# Editing a nanobody against rubredoxin

Our target was rubredoxin from Dubosiella newyorkensis: MEAFDTAVQLEPKTDVWVCTVCGWMYDPKLGLPAKGIEPGTSFEDLPYDFVCPLCHAPKSDFVMKVEVNPDDGGESITNA

Our starting binder was a nanobody of 122 residues: QVQLQESGGGLVQAGGSLRLSCAASGRISSNWRMGWFRQAPGKEREFVAAVYSNRPPPYNADSVKGRFTISRDNAKNTVSLQMNSLKPEDTAVYYCAAVDLSYTYSGAYQYWGQGTQVTVSS

Co-folded model of the target and the binder:
């Protein structure tokens, strides 16, 4: 897997995900090093049994944070 | 539109108990999540507890686990927060929050109460 693989992926898997239960945000650029999750780890690549460090909600309670958009009702889980 | 009404705050001595209540009025579906957040002066708002209308278990912040219990009454679209073994660091304004999961894409809390003050004296 070479540099070309990066161009083909069209990722960048750097989207922030927000726990809808408590508002904690997972930022792939930061990772969660205290739990052995290195910077650059996408939310999708987190272990299946990953839980929110604040409220312990499972991955299924997270949503990708999207830019506030009038068509989307203008809401955001957090603005931190 | 849904409005949230908190009640039950007040002044209590350390080691004491309080019970907060939050009722959703207006049109909210049977599929919701409601929770409690708190904010002490000069600090960021923090999560306390939450529960879904149609699934256990409830969720709790580690700082209150074992001391606070959230419960629900789906017939009244109400949640309560039983707060036991209160400590001075629990002093904050407590906010109820809710989302109608039938009418949201993001799952973010849509409605917020005005807050109720809880003061725990040492």
């Amino acid at each position: 897997m070479e540099a070309f693989d990066t161009a083909v992926q069209l990722e960048p898997k750097t989207d922030v995900w927000v726990c809808t239960v408590c508002g904690w945000m997972y930022d792939p650029k930061l990772g969660l090093p205290a739990k052995g999750i290195e910077p650059g780890t996408s939310f999708e690549d987190l272990p299946y049994d990953f839980v929110c460090p604040l409220c312990h909600a499972p991955k299924s309670d997270f949503v990708m944070k999207v830019e506030v958009n009038p068509d989307d009702g203008g809401e955001s889980i957090t603005n931190a | 539109q849904v409005q949230l009404q908190e009640s039950g705050g007040g002044l209590v001595q350390a080691g004491g108990s309080l019970r907060l209540s939050c009722a959703a009025s207006g049109r909210i579906s049977s599929n919701w999540r409601m929770g409690w957040f708190r904010q002490a002066p000069g600090k960021e708002r923090e999560f306390v507890a939450a529960v879904y209308s149609n699934r256990p278990p409830p969720y709790n912040a580690d700082s209150v686990k074992g001391r606070f219990t959230i419960s629900r009454d789906n017939a009244k679209n109400t949640v309560s927060l039983q707060m036991n073994s209160l400590k001075p660091e629990d002093t904050a304004v407590y906010y109820c929050a809710a989302v109608d999961l039938s009418y949201t894409y993001s799952g973010a809390y849509q409605y917020w109460g005005q807050g109720t003050q809880v003061t725990v004296s040492s």

The site centred on two target loops, T20 to C22 and C55 to P58, together with the acidic D61. Binder residues R33, F47, Y52, Y59 and Y109 gathered around target V21, while binder R55 paired with target D61. Numbering runs sequentially along each chain and follows no antibody scheme.

All the structures and outcomes here were computed, and none was tested by experiment. Each candidate was made from the best design so far, which I'll call the parent sequence.

## R33K/R55G

On a first pass, R33K/R55G seemed to hurt predicted binding badly. In the parent sequence, binder R33 had hydrogen-bonded to the backbone of target T20 and rested against T20 and V21, while binder R55 formed a salt bridge with target D61. Lysine offers fewer hydrogen-bonding options than arginine, and glycine cannot make that bridge. The candidate could not be placed reliably, and either edit might have been responsible.

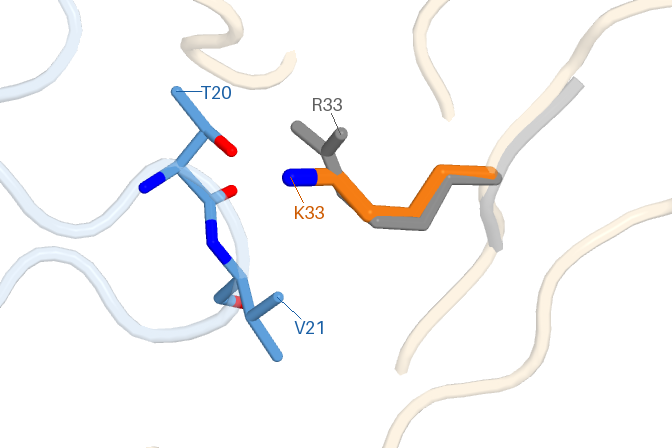
R33K overlaid on the parent's pose, with the old side chain gray, the new one orange, and target T20 and V21 blue. In every panel, a dashed line is a polar contact in that particular model; the discussion ignores those that don't recur across predictions.

## Y59F/S106R

Following Y59F/S106R, the complex showed greatly improved predicted binding. The pose shifted. Binder Y59 had lain across target V21 and C55 through P58, whereas phenylalanine, lacking the hydroxyl, settled on V21 and A57. Binder S106 had only grazed target T20, V63 and I77, and the longer arginine packed against I77. I couldn't separate their contributions, and both edits entered the parent sequence.

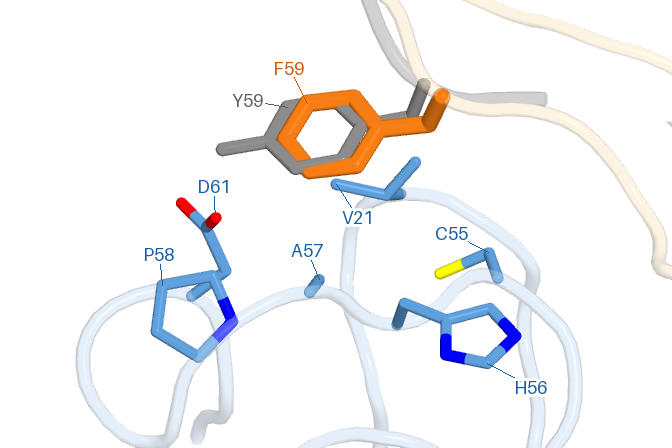
Y59F beside target V21, C55, H56, A57, P58 and D61.

## R33S

The R33S candidate was predicted to bind far less avidly than the parent sequence. No dependable pose emerged. Serine was presumably too short to replace either arginine's hydrogen bond to the target T20 backbone or its packing against T20 and V21. With only one edit, we could assign this loss to binder position 33.

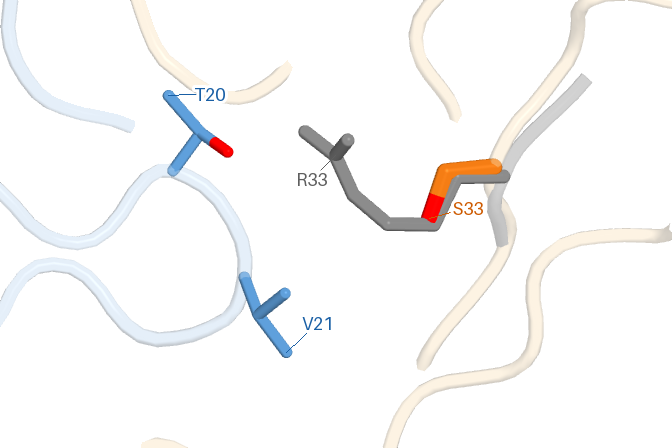
R33S overlaid on the parent's pose, near target T20 and V21.

## R33L/Y105L

R33L/Y105L, we noted, weakened predicted affinity. Leucine at binder position 33 merely brushed target T20 and V21, and its hydrocarbon side chain could not supply arginine's hydrogen bond. Binder position 105 had no lasting contact before or after, making R33L the likelier cause. Neither edit was kept.

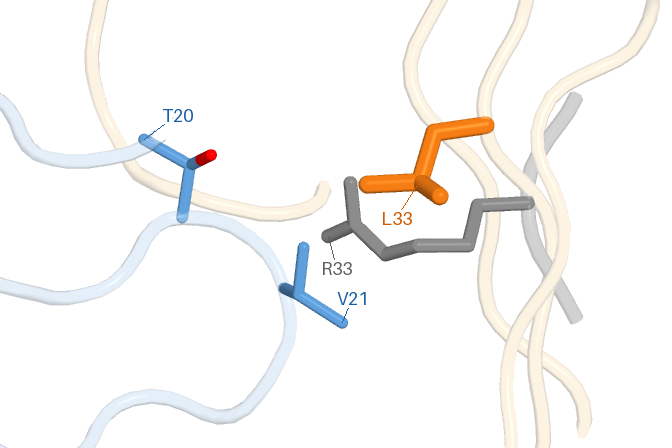
R33L beside target T20 and V21.

## R55K/Y109L

When R55K/Y109L was compared with the parent sequence, its computed binding was judged far worse. Binder Y109 had packed against target V21 and hydrogen-bonded to its backbone, a bond leucine's side chain cannot make. Lysine preserved the charge that binder R55 had offered target D61, though with less reach. Without a trustworthy pose, I couldn't tell which change mattered more.

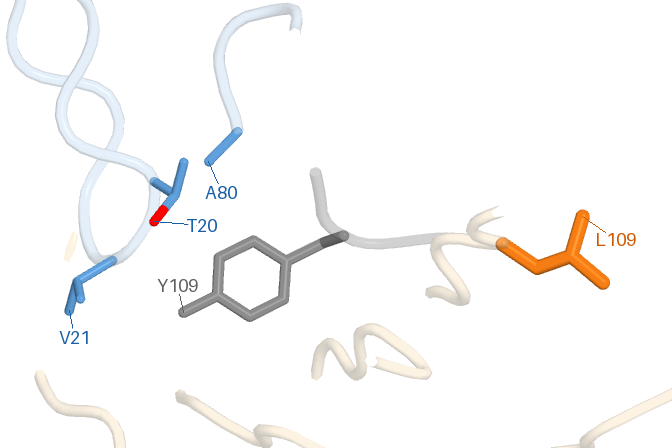
Y109L overlaid on the parent's pose, with target T20, V21 and A80.

## F59Y/R106N

At a glance, F59Y/R106N seemed to hurt modelled binding. The restored tyrosine regained target C55, H56 and P58, but binder N106 gave up arginine's packing on target I77 and only skimmed T20, V63 and S76. Binder D62 also lost a hydrogen bond to target H56. A wider footprint at one position thus did not guarantee a better design, and the parent sequence stayed.

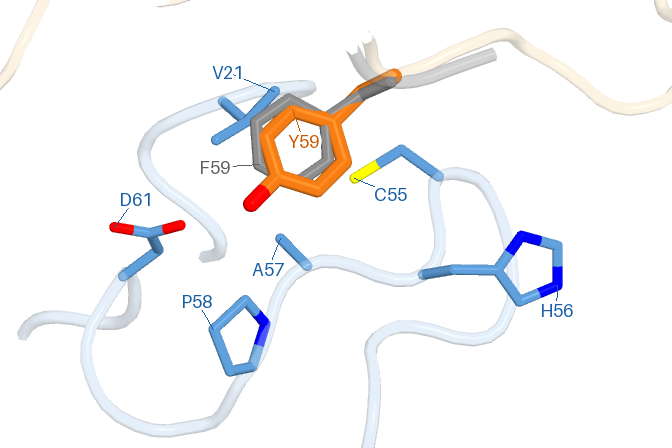
F59Y among target V21, C55, H56, A57, P58 and D61.

## S102D

After S102D, the complex showed improved predicted binding. Neither serine nor aspartate at this position in the binder's third hypervariable loop, CDR3, touched the target consistently, so the contacts did not explain the gain. An effect on loop shape or charge was possible. The edit was carried forward.

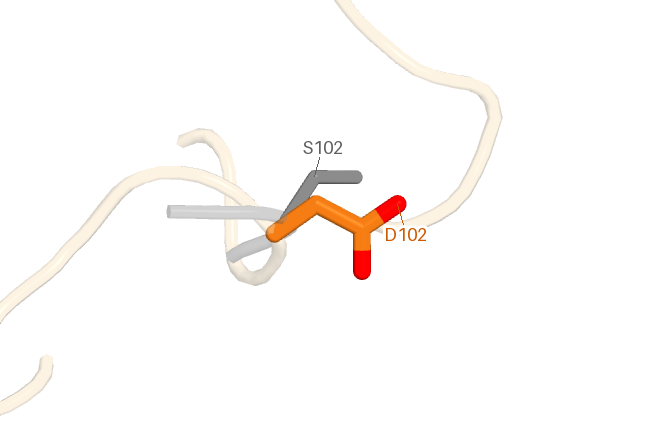
S102D, with no target residue close enough to be drawn.

## F59V/Y109R

The F59V/Y109R candidate was expected to bind much less avidly than the parent sequence. Binder F59 had covered target V21, H56 and A57, and binder Y109 had held V21 through packing and a backbone hydrogen bond. Exchanging both rings for a small branched group and a flexible charged one probably stripped away much of that enclosure. No convincing pose was found.

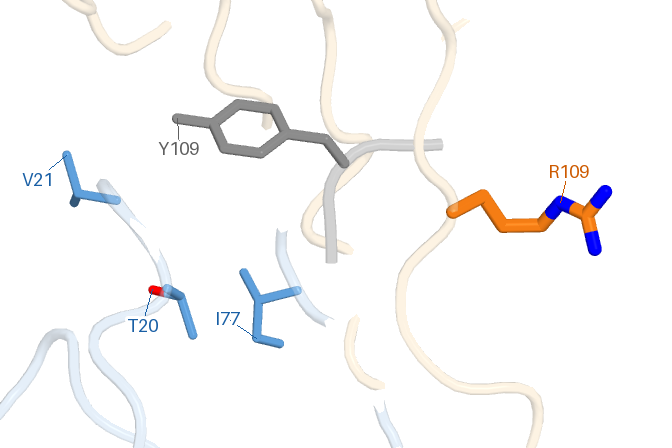
Y109R overlaid on the parent's pose, with target T20, V21 and I77.

## A108L/Y109L

As for A108L/Y109L, it sharply weakened predicted affinity. Binder A108 had made only glancing contact with target I77, so there was little to lose there, while binder Y109 had gripped target V21. The binder's placement again became uncertain. I suspected the missing tyrosine, although this pair could not rule out crowding by the leucine at 108.

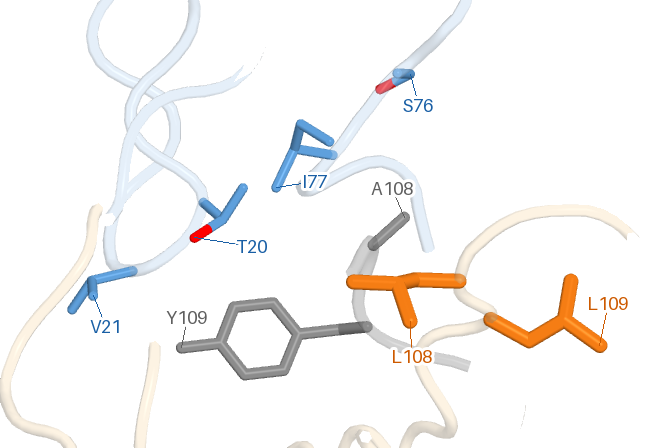
A108L and Y109L overlaid on the parent's pose, near target T20, V21, S76 and I77.

## T104N/A108L

Set against the parent sequence, T104N/A108L was judged better in predicted binding. Where alanine had scarcely reached target I77, binder L108 packed against target T20, V63, E75 and I77. Binder position 104 made no steady contact either way. Elsewhere, binder R45 gained packing on target A80, and binder F59 lost target H56. Leucine filling a partly hydrophobic patch was the plausible explanation, though it was never tested alone. Both edits were kept.

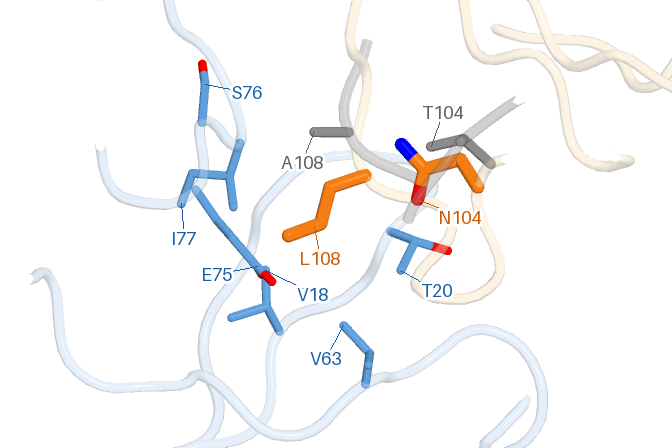
A108L and T104N, with target V18, T20, V63, E75, S76 and I77.

## Y52N/G107L

A quick look at Y52N/G107L suggested that it hurt predicted binding. Binder Y52 had packed against target D61 and hydrogen-bonded to it; the shorter asparagine did neither. Binder G107 had brushed target T20, and leucine found no regular partner. Binder R33 gained a salt bridge to target D61 but stopped packing on T20, while binder F37 lost its packing, and R45 its hydrogen bond, with target T78. The new bridge apparently did not compensate.

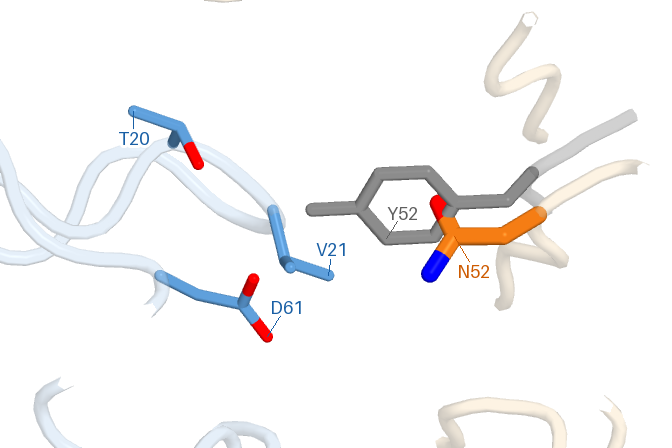
Y52N near target T20, V21 and D61.

## Y52F/Y109A

Following Y52F/Y109A, the complex showed severely impaired computed binding. Phenylalanine kept the ring at binder position 52 but lacked the hydroxyl for bonding to target D61. Alanine at 109 removed both the ring and the hydroxyl that had faced target V21. With no reliable pose and both tyrosines changed, the cost of Y52F itself remained unknown.

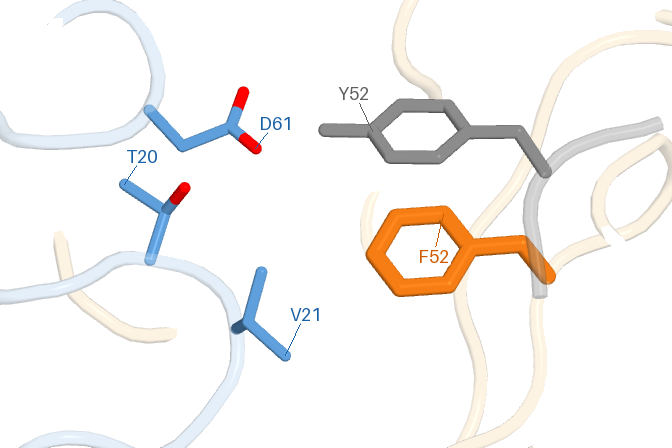
Y52F with target T20, V21 and D61.

## Y52N/R106L

The Y52N/R106L candidate was predicted to bind far less avidly than the parent sequence. By now, binder R106 lay along target V63, V66 and E75, hydrogen-bonded to the M64 backbone and formed a salt bridge with E75. Leucine replaced all that with packing on target E67. Binder N52 again lost target D61, and binder R33 again paired with D61, this time surrendering both packing and hydrogen bonds at target T20. Two parts of the interface seemed to have suffered together.

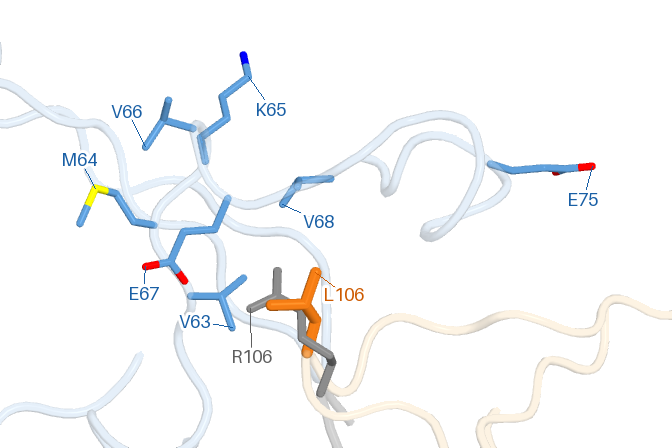
R106L beside target V63 through V68 and E75.

## Y109L

Y109L alone, we noted, greatly weakened predicted affinity. The candidate had no well-defined pose, and this time no second edit shared the blame. A hydrophobic side chain was evidently not enough at binder position 109. Tyrosine's hydrogen bond to the target V21 backbone, the fit of its ring against V21, or both appeared necessary.

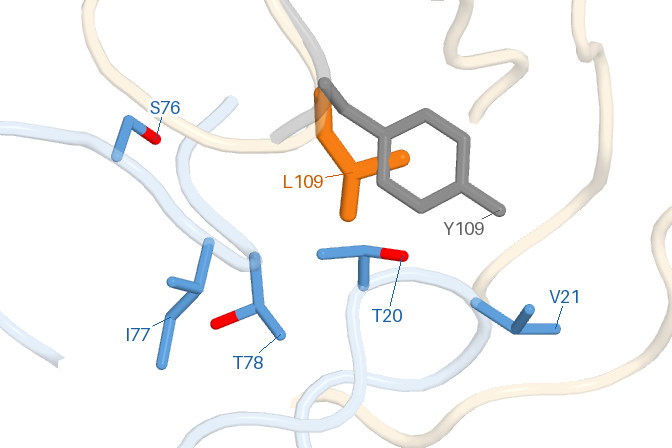
Y109L overlaid on the parent's pose, with target T20, V21 and S76 through T78.

## R33Y

R33Y was weighed against the parent sequence, and its predicted binding was judged far worse. Binder R33 had been hydrogen-bonding to both the backbone and side chain of target T20 while packing against T20 and V21. Tyrosine is large and can donate a hydrogen bond, but its rigid, neutral ring probably could not reproduce that arrangement. No credible pose resulted.

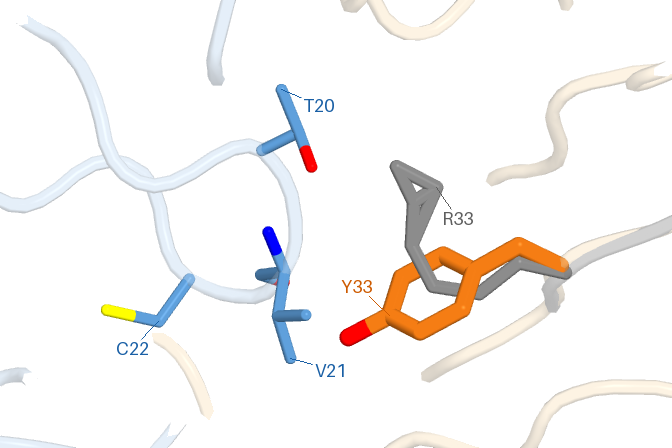
R33Y overlaid on the parent's pose, near target T20, V21 and C22.

## Y52H/F59Y

On a quick pass, Y52H/F59Y seemed to hurt modelled binding. Binder H52 hardly reached target D61, although binder Y59 picked up a hydrogen bond to it and kept the packing on target V21, C55 and A57. Binder R106 switched its salt bridge from target E75 to E67 and gained packing on E67 and V68. Binder R33 lost its bond to the target T20 side chain, and binder F37 lost target T78. These exchanges left no single clear cause.

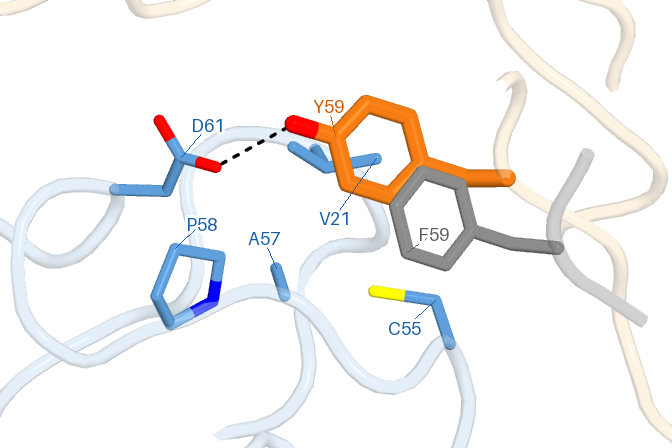
F59Y beside target V21, C55, A57, P58 and D61.

## R33L/L108N

After R33L/L108N, the complex showed much poorer predicted binding. The binder adopted a different pose. Its L33 had left target T20 and V21 and only grazed G23, W24 and L54. Its N108 traded leucine's packing on target T20, V63, E75 and I77 for a backbone-to-backbone hydrogen bond with L54. Both edits probably removed support for the earlier pose, and neither was kept.

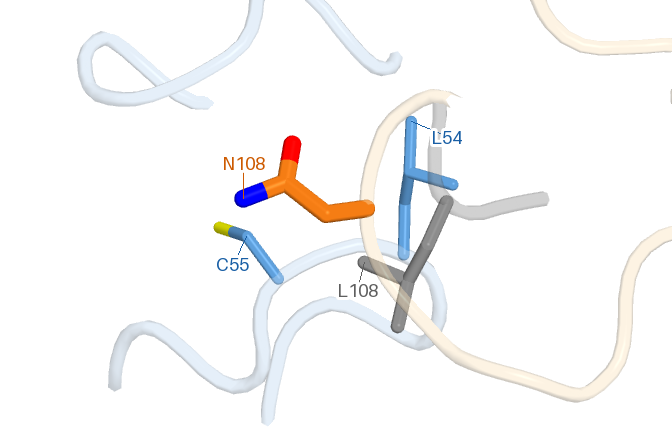
L108N near target L54 and C55, with the old binder overlaid on the new pose.

## The design and its target

The best design overall carried Y59F/S102D/T104N/S106R/A108L: QVQLQESGGGLVQAGGSLRLSCAASGRISSNWRMGWFRQAPGKEREFVAAVYSNRPPPFNADSVKGRFTISRDNAKNTVSLQMNSLKPEDTAVYYCAAVDLDYNYRGLYQYWGQGTQVTVSS

It was predicted to bind far better than the start, with a confidently modelled interface.

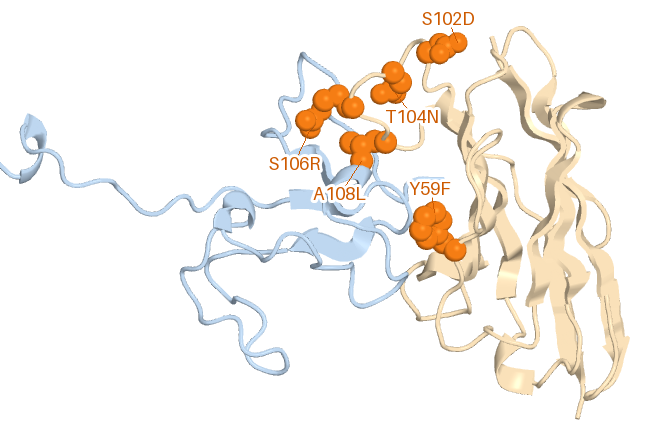
The whole final complex, with the target pale blue, the binder pale orange and side chains that differ from the start as orange spheres.

So what did this target want? Above all, the predictions favored side chains that both packed against target T20 or V21 and hydrogen-bonded to the backbone there: arginine at binder position 33 and tyrosine at 109. Every candidate that replaced either fared worse, and single edits showed that each mattered.

Evidence elsewhere came mostly from paired edits. The predictions favored binder Y52 and R55 facing target D61, and phenylalanine at binder position 59 over target V21, C55 and A57. They also favored a long, positive arginine at 106, reaching target M64 and E75, and a hydrophobic leucine at 108 against target V63 and I77. Binder D102 helped for reasons the contacts did not reveal, and the role of N104 was unresolved. The binder's framework contributed contacts that no edit probed directly: F47 sat beside target V21, and F37, R45, Y95 and W112 met the target's tail, T78 to A80.

On these predictions, the things to avoid were replacing binder R33 or Y109, shrinking the side chains at 52 and 106, and accepting a new polar contact at the expense of the hold on target T20 and V21.